# Substitutions in a minibinder against an Aquamicrobium Hpt domain-containing protein

The target is an Hpt domain-containing protein from Aquamicrobium.

Target sequence: MNKGRHMASSGHAMESCGKVPASPVDLVHLERQTMGDRQLQSEVLNLLAEQARSTSLRVGSASPEERAAMAHGLKGAARGVGAFALADCADALEREPEVEQHRKRLEQAVAEFLNFLLRWEQQP

Starting binder sequence: MDEEFRKIFPAIAQALRELKRAAETGDYERAREKIDQIFDELAKVVSPDNREFAELARERFLRRLE

A model of the two together, with the target as the first chain:
Amino acid sequence: MNKGRHMASSGHAMESCGKVPASPVDLVHLERQTMGDRQLQSEVLNLLAEQARSTSLRVGSASPEERAAMAHGLKGAARGVGAFALADCADALEREPEVEQHRKRLEQAVAEFLNFLLRWEQQP
Amino acid sequence: MDEEFRKIFPAIAQALRELKRAAETGDYERAREKIDQIFDELAKVVSPDNREFAELARERFLRRLE
């Protein structure tokens, strides 16, 4: 047990709101919204990724009003795709755009979504 | 609430169909015209809240025809 060769790729408590790690995207929701069309799923996931990246790059230097507007748009897109954790982070930033912890949590949620998308695209 | 996304995903699906038709027929000029029409009509009904997402979709489809 104590061999010092740990591949600690599992069993970690994730910081996504202190819950058991969940998929960044609700795939049942996405399947339903896209009627099982894999190409459509890829399209909408990549569109969300582009918007999320753009928000993440701009949000740090944006005014509170601009942050709230970007967060509002991202919240809607994330809910449509089924990225509900990302949407919740966007909602928090929209409501309190000057709170830096909300900005940091949003950027983390974007990174988690983008990592999920890389794995999702690698599946045949 | 999510009424606008009920319009956005079908528009994306229509644009994908036009890309597939273009690949089968070679008529890429028609696909560009149809895709612009699809997104012009969508732009009339999306709120400002979802305008960025809709325009990113248009840009992605048009890039594939360049």

All structures and binding outcomes here are predictions from modeled interfaces, not measurements.

## 1. Ser47→Gly and Asn50→Val

The starting design is the first template. In its loop before helix 3, Ser47 has no stable target contact, while Asn50 grazes target Gly76 and Ala77. In this mutant, predicted recognition of the target improves.

Neither new residue contacts the target steadily, so the gain may reflect a more favorable loop conformation. Both substitutions enter the template.

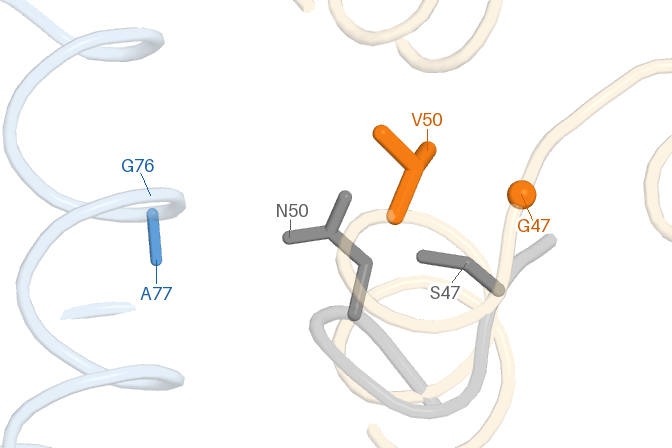
Asn50→Val and Ser47→Gly, with old side chains in gray, new ones in orange, and target Gly76 and Ala77 in blue. Dashes in these pictures mark polar contacts in a single prediction; the text goes by what most predictions agree on, which may be fewer bonds.

## 2. Asp49→Leu and Phe61→Tyr

Loop residue Asp49 hydrogen-bonds to target His72, and Phe61 in helix 3 rests against target Glu43. As a result of these substitutions, predicted affinity decreases sharply.

The mutant cannot be placed reliably on the target. Leucine cannot supply the side-chain hydrogen bond, a plausible cause, although the tyrosine may also contribute.

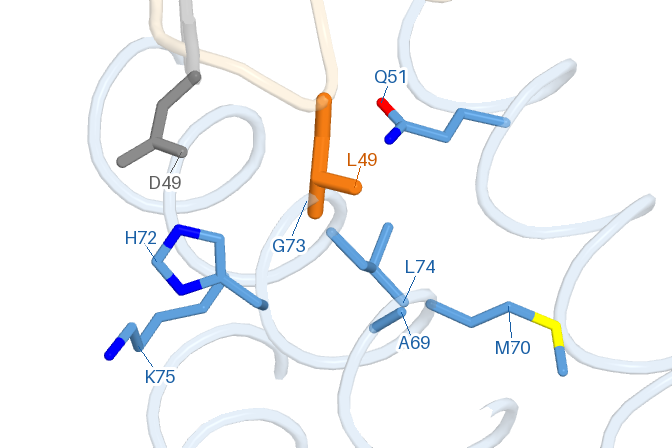
Asp49→Leu overlaid on the template's pose, near target His72, Gly73 and their neighbors.

## 3. Phe61→Leu and Arg64→Tyr

Both helix 3 residues meet target Glu43, Arg64 through a salt bridge. Of template and mutant, the better predicted binder is the template.

Leu61 hardly reaches Glu43, while Tyr64 lies against it and forms a hydrogen bond. That neutral bond probably compensates poorly for the lost charge pair.

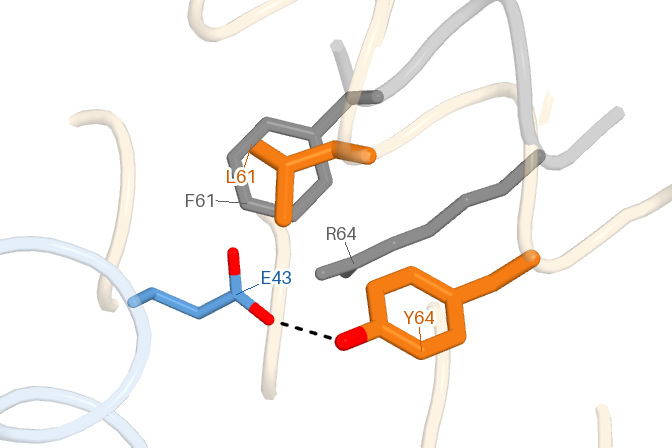
Arg64→Tyr and Phe61→Leu beside target Glu43.

## 4. Phe53→Val and Leu56→Val

In helix 3, Phe53 contacts target Leu47, Leu48 and Ala77, and Leu56 contacts target Leu47, Glu50 and Gln51. Under these substitutions, modeled affinity moves downward.

Each valine retains only Leu47. These short, β-branched side chains likely bury less surface and suit the helix less well.

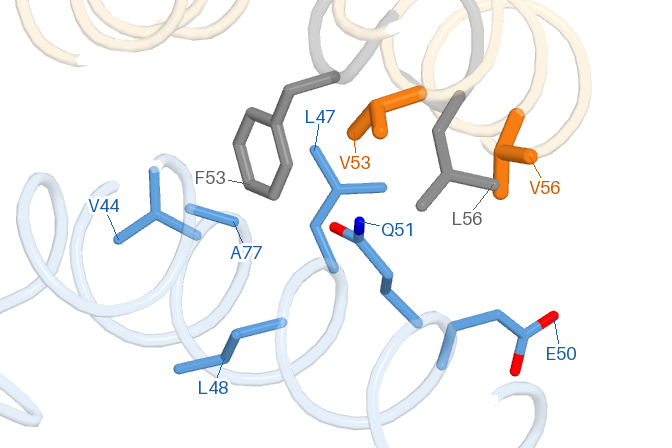
Phe53→Val and Leu56→Val with target Leu47, Leu48, Glu50, Gln51 and Ala77.

## 5. Ile12→Trp and Leu16→Met

In helix 1, Ile12 touches target Leu40 and Glu43, and Leu16 touches target Gln39. Engineered into the template, the pair greatly loosens predicted binding.

Trp12 adds target Val44 and Leu47, and Met16 adds Leu40 and Glu43, but binder Phe5, Ala57 and Phe61 lose contacts. The bulky indole may wedge other parts of the binder away from the target.

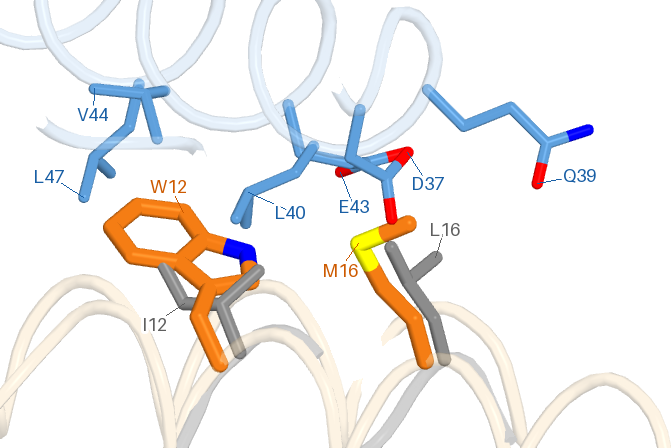
Ile12→Trp and Leu16→Met with target Gln39, Leu40, Glu43, Val44 and Leu47.

## 6. Phe5→Trp and Leu56→Lys

Phe5 in helix 1 covers target Ala77, Gly80 and Val81, while Leu56 meets target Leu47, Glu50 and Gln51. In this mutant, predicted recognition is far poorer than in the template.

Trp5 shifts to target Gly76 and Ala77, and Lys56 only brushes Leu47. An oversized ring and lost hydrophobic packing could each contribute.

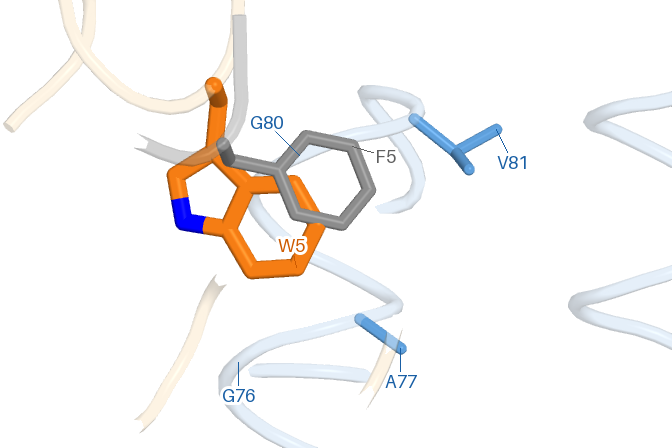
Phe5→Trp with target Gly76, Ala77, Gly80 and Val81.

## 7. Phe5→Met and Glu33→Arg

Phe5, against target Ala77, Gly80 and Val81, changes together with binder Glu33, a helix 2 residue with no stable target contact. With these substitutions, predicted affinity roughly holds, and the template is retained.

Met5 keeps Ala77 and Gly80, binder Phe9 takes over Val81, and Arg33 stays off the target. Flexible methionine appears to be an adequate replacement for the ring.

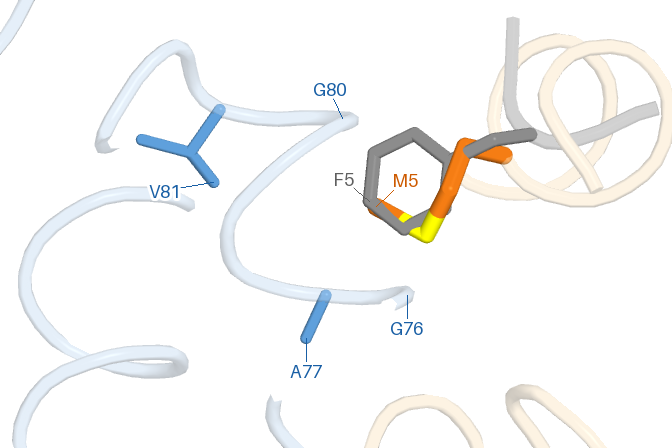
Phe5→Met with target Gly76, Ala77, Gly80 and Val81.

## 8. Phe5→Tyr and Ala57→Gly

Phe5 again starts on target Ala77, Gly80 and Val81, and Ala57 in helix 3 touches target Leu47. Of the two designs, the template is predicted to bind better.

Tyr5 shifts to target Gly76 and Ala77, as tryptophan does, and Gly57 scarcely reaches Leu47. The displaced ring or the helix-weakening glycine may outweigh a new salt bridge from binder Asp2 to target Arg79.

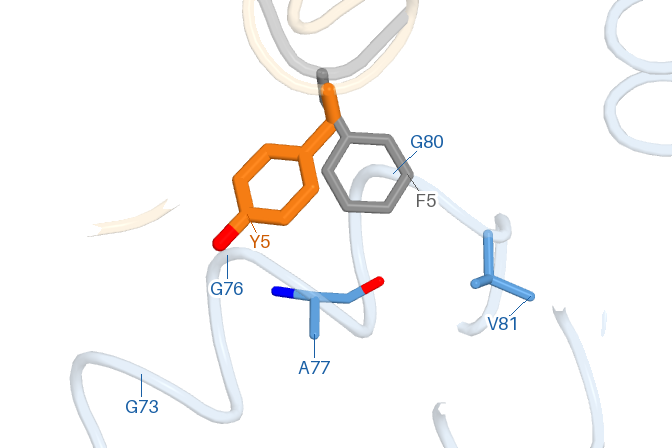
Phe5→Tyr with target Gly73, Gly76, Ala77, Gly80 and Val81.

## 9. Phe5→Met and Pro10→Lys

Methionine again replaces the ring on target Ala77, Gly80 and Val81, while Pro10 in helix 1 has no stable target contact. Under these substitutions, computed affinity moves upward.

Met5 contacts Ala77 and Gly80, and Lys10 stays off the target. Binder Phe9, Ala13 and Glu52 gain contacts with target Val81, Leu40 and Gln51, respectively. Since Met5 brings no net gain in mutant 7, removing a proline from the helix plausibly helps, although that change is not tested alone. Both substitutions enter the template.

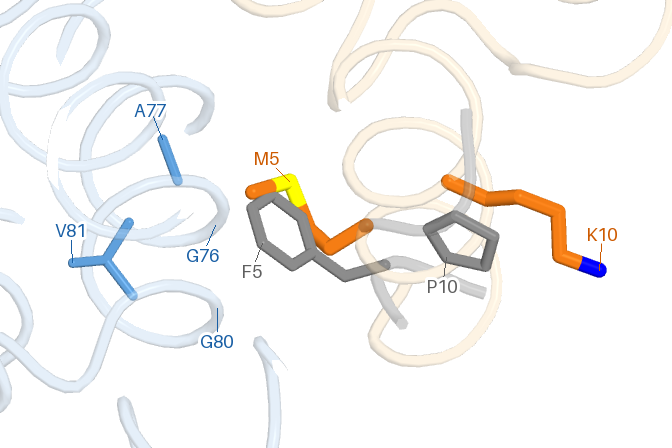
Phe5→Met and Pro10→Lys with target Gly76, Ala77, Gly80 and Val81.

## 10. Met5→Phe and Val50→Asn

Met5 touches target Ala77 and Gly80, and loop residue Val50 has no stable partner. Engineered into the template, these two reversions loosen predicted binding.

Phe5 adds target Gly76, which Asn50 also grazes, but binder Asp49, Glu52 and Phe53 lose packing against target His72, Gln51 and Leu48, respectively. The original pair may seat the loop and helix 3 less well.

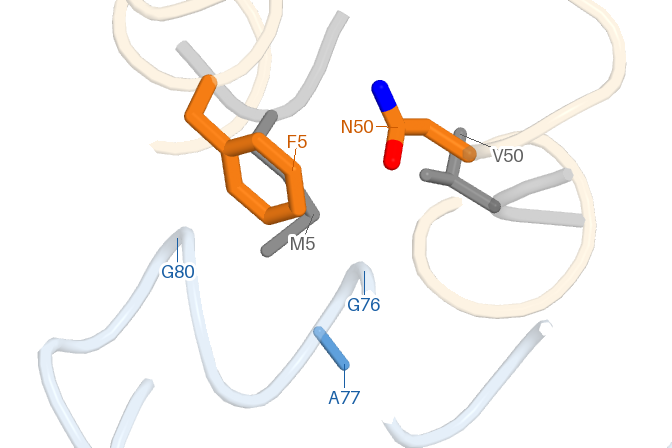
Met5→Phe and Val50→Asn with target Gly76, Ala77 and Gly80.

## 11. Val45→Lys and Glu66→Asp

Neither Val45 in helix 2 nor the terminal Glu66 contacts the target steadily. In this mutant, predicted recognition is about equal to that of the template.

The replacements also lie outside the interface, which likely explains the result. Neither is kept.

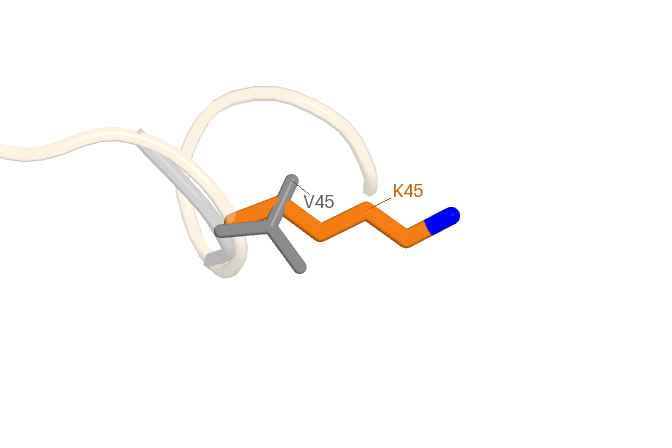
Val45→Lys, with no target residue close enough to draw.

## 12. Phe9→Tyr and Ile12→Val

In helix 1, Phe9 sits among target Gln33, Thr34, Val44, Gly80 and Val81, and Ile12 meets target Leu40, Glu43 and Leu47. As a result of the substitutions, expected affinity decreases.

Tyr9 hydrogen-bonds to the Gly80 backbone but loses Thr34 and Val81, and Val12 loses Leu47. The cost may lie in accommodating the hydroxyl, shortening residue 12, or both.

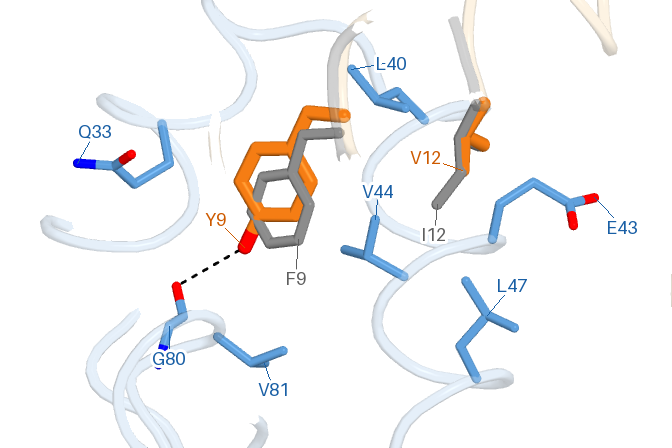
Phe9→Tyr and Ile12→Val with target Gln33, Leu40, Val44, Leu47, Gly80 and Val81.

## 13. Glu52→Asp and Arg64→Lys

In helix 3, Glu52 touches target Gln51 and pairs with target Arg58, while Arg64 pairs with target Glu43. Of template and mutant, neither is clearly the better predicted binder, so the template stays.

Lys64 preserves its salt bridge, whereas Asp52 loses Arg58 and only skims Gln51. Positive charge appears sufficient at position 64, and the Arg58 bridge seems dispensable.

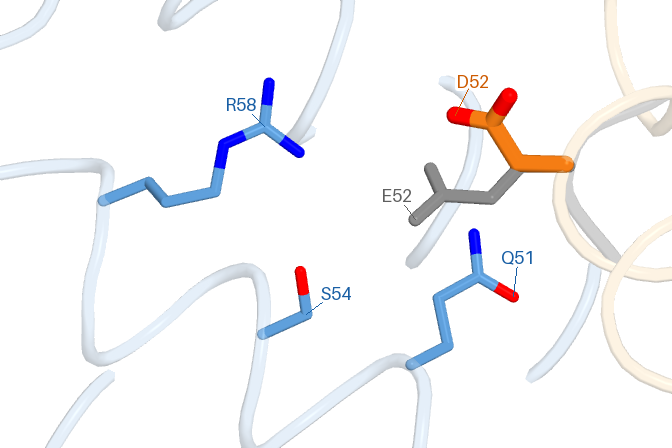
Glu52→Asp with target Gln51, Ser54 and Arg58.

## 14. Leu16→Gln and Phe53→Met

Leu16 lies against target Gln39, Leu40 and Glu43, and Phe53 against target Leu47, Leu48 and Ala77. Under these substitutions, predicted affinity moves downward.

Gln16 keeps only Gln39, hydrogen-bonding to its backbone, and Met53 loses Leu48. Reduced coverage of the target's leucines is a likely cause.

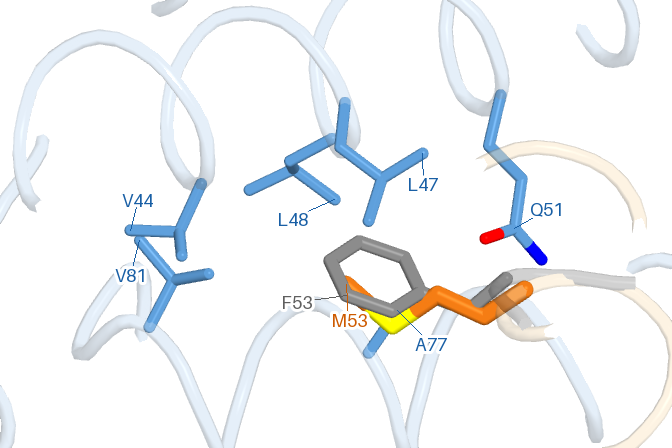
Phe53→Met with target Leu47, Leu48, Ala77 and their neighbors.

## 15. Ala13→Val and Arg60→Phe

Ala13 in helix 1 touches target Leu40. Arg60 in helix 3 lies along target Leu47 and forms a salt bridge with target Glu50. Introduced into the template, the pair greatly loosens modeled binding.

Val13 keeps Leu40, and Phe60 contacts target Asn46 and Leu47 without the bridge. Binder Met5, Phe9 and Asp49 also lose contacts, suggesting that added bulk compounds the lost charge.

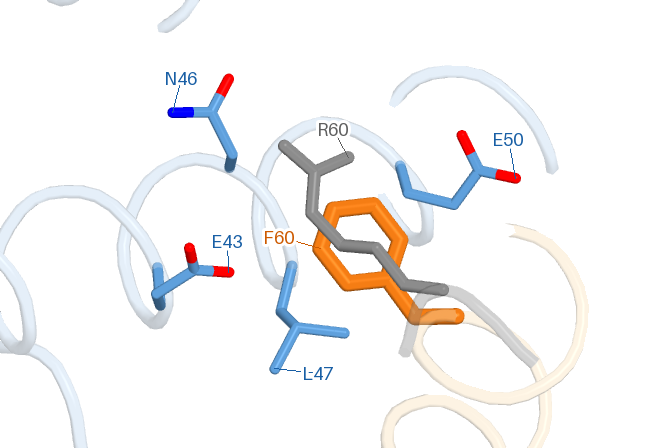
Arg60→Phe with target Glu43, Asn46, Leu47 and Glu50.

## 16. Met1→Ser and Arg21→Ile

The terminal Met1 touches target Gly76, and Arg21 in helix 1 has no stable target contact. Predicted recognition in this mutant roughly matches that of the template, which is retained.

Neither new residue engages the target, so the terminal contact probably contributes little.

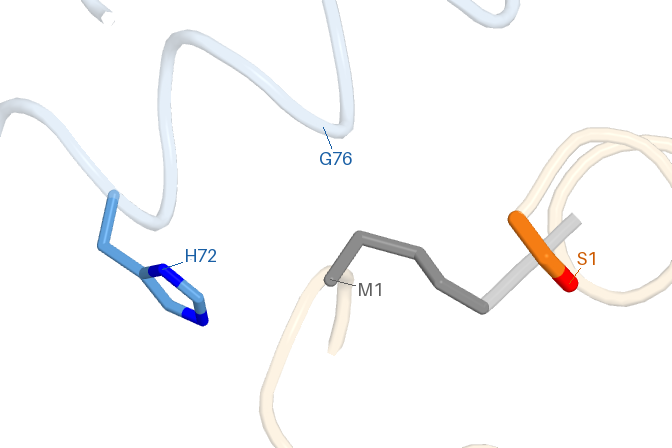
Met1→Ser with target His72 and Gly76.

## 17. Phe9→Ser and Phe61→Ser

Phe9 contacts target Gln33, Thr34, Val44, Gly80 and Val81, whereas Phe61 now only grazes target Glu43. After these substitutions, predicted affinity approximately holds, and the template stays.

Ser9 hydrogen-bonds to the Gln33 backbone, and Ser61 has no stable partner. Binder Met5 and Arg6 gain target Gln33, and Lys10 reaches target Met35. This rearrangement may offset the loss of Phe9, although the contacts do not fully explain the tolerance.

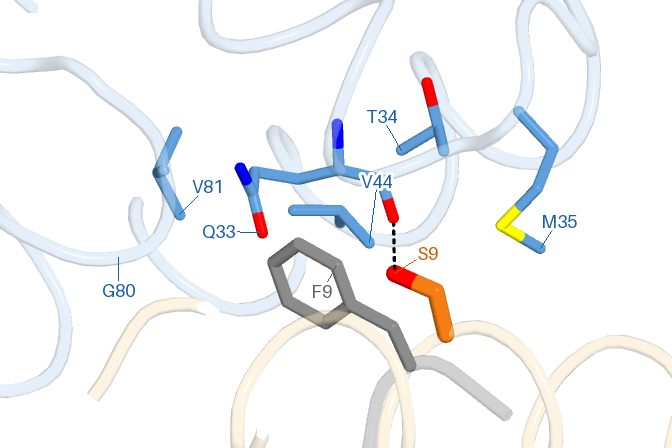
Phe9→Ser with target Gln33, Thr34, Met35, Val44, Gly80 and Val81.

## Final design and target preferences

Mutant 9 is the best design overall. It carries Phe5→Met, Pro10→Lys, Ser47→Gly and Asn50→Val, and is predicted to bind far better than the starting design.

Final binder sequence: MDEEMRKIFKAIAQALRELKRAAETGDYERAREKIDQIFDELAKVVGPDVREFAELARERFLRRLE

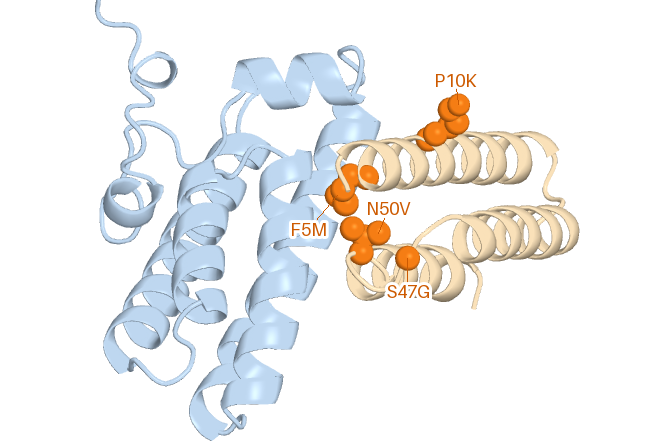
The final complex, with the target in pale blue, the binder in pale orange and side chains that differ from the start as orange spheres.

The predictions favor a closely fitted hydrophobic face, with binder Ile12, Ala13, Leu16, Phe53, Leu56 and Ala57 covering the target around Leu40, Leu47 and Leu48. Methionine at binder position 5 suits the small target residues Ala77 and Gly80. The favored polar partners are binder Asp49 for target His72, Arg60 for target Glu50, and arginine or lysine at position 64 for target Glu43. Both predicted gains include substitutions without stable target contacts, suggesting that helix 1 and the loop before helix 3 also matter for their shape.

Because the substitutions come in pairs, individual roles remain inferences. Binder positions 1, 52 and 61 appear tolerant, and even the extensively packed Phe9 can give way to serine in one pairing. The predictions disfavor tryptophan or tyrosine at position 5, tryptophan or valine at 12, smaller or more polar residues at 16, 53 and 56, and loss of charge at 49, 60 or 64.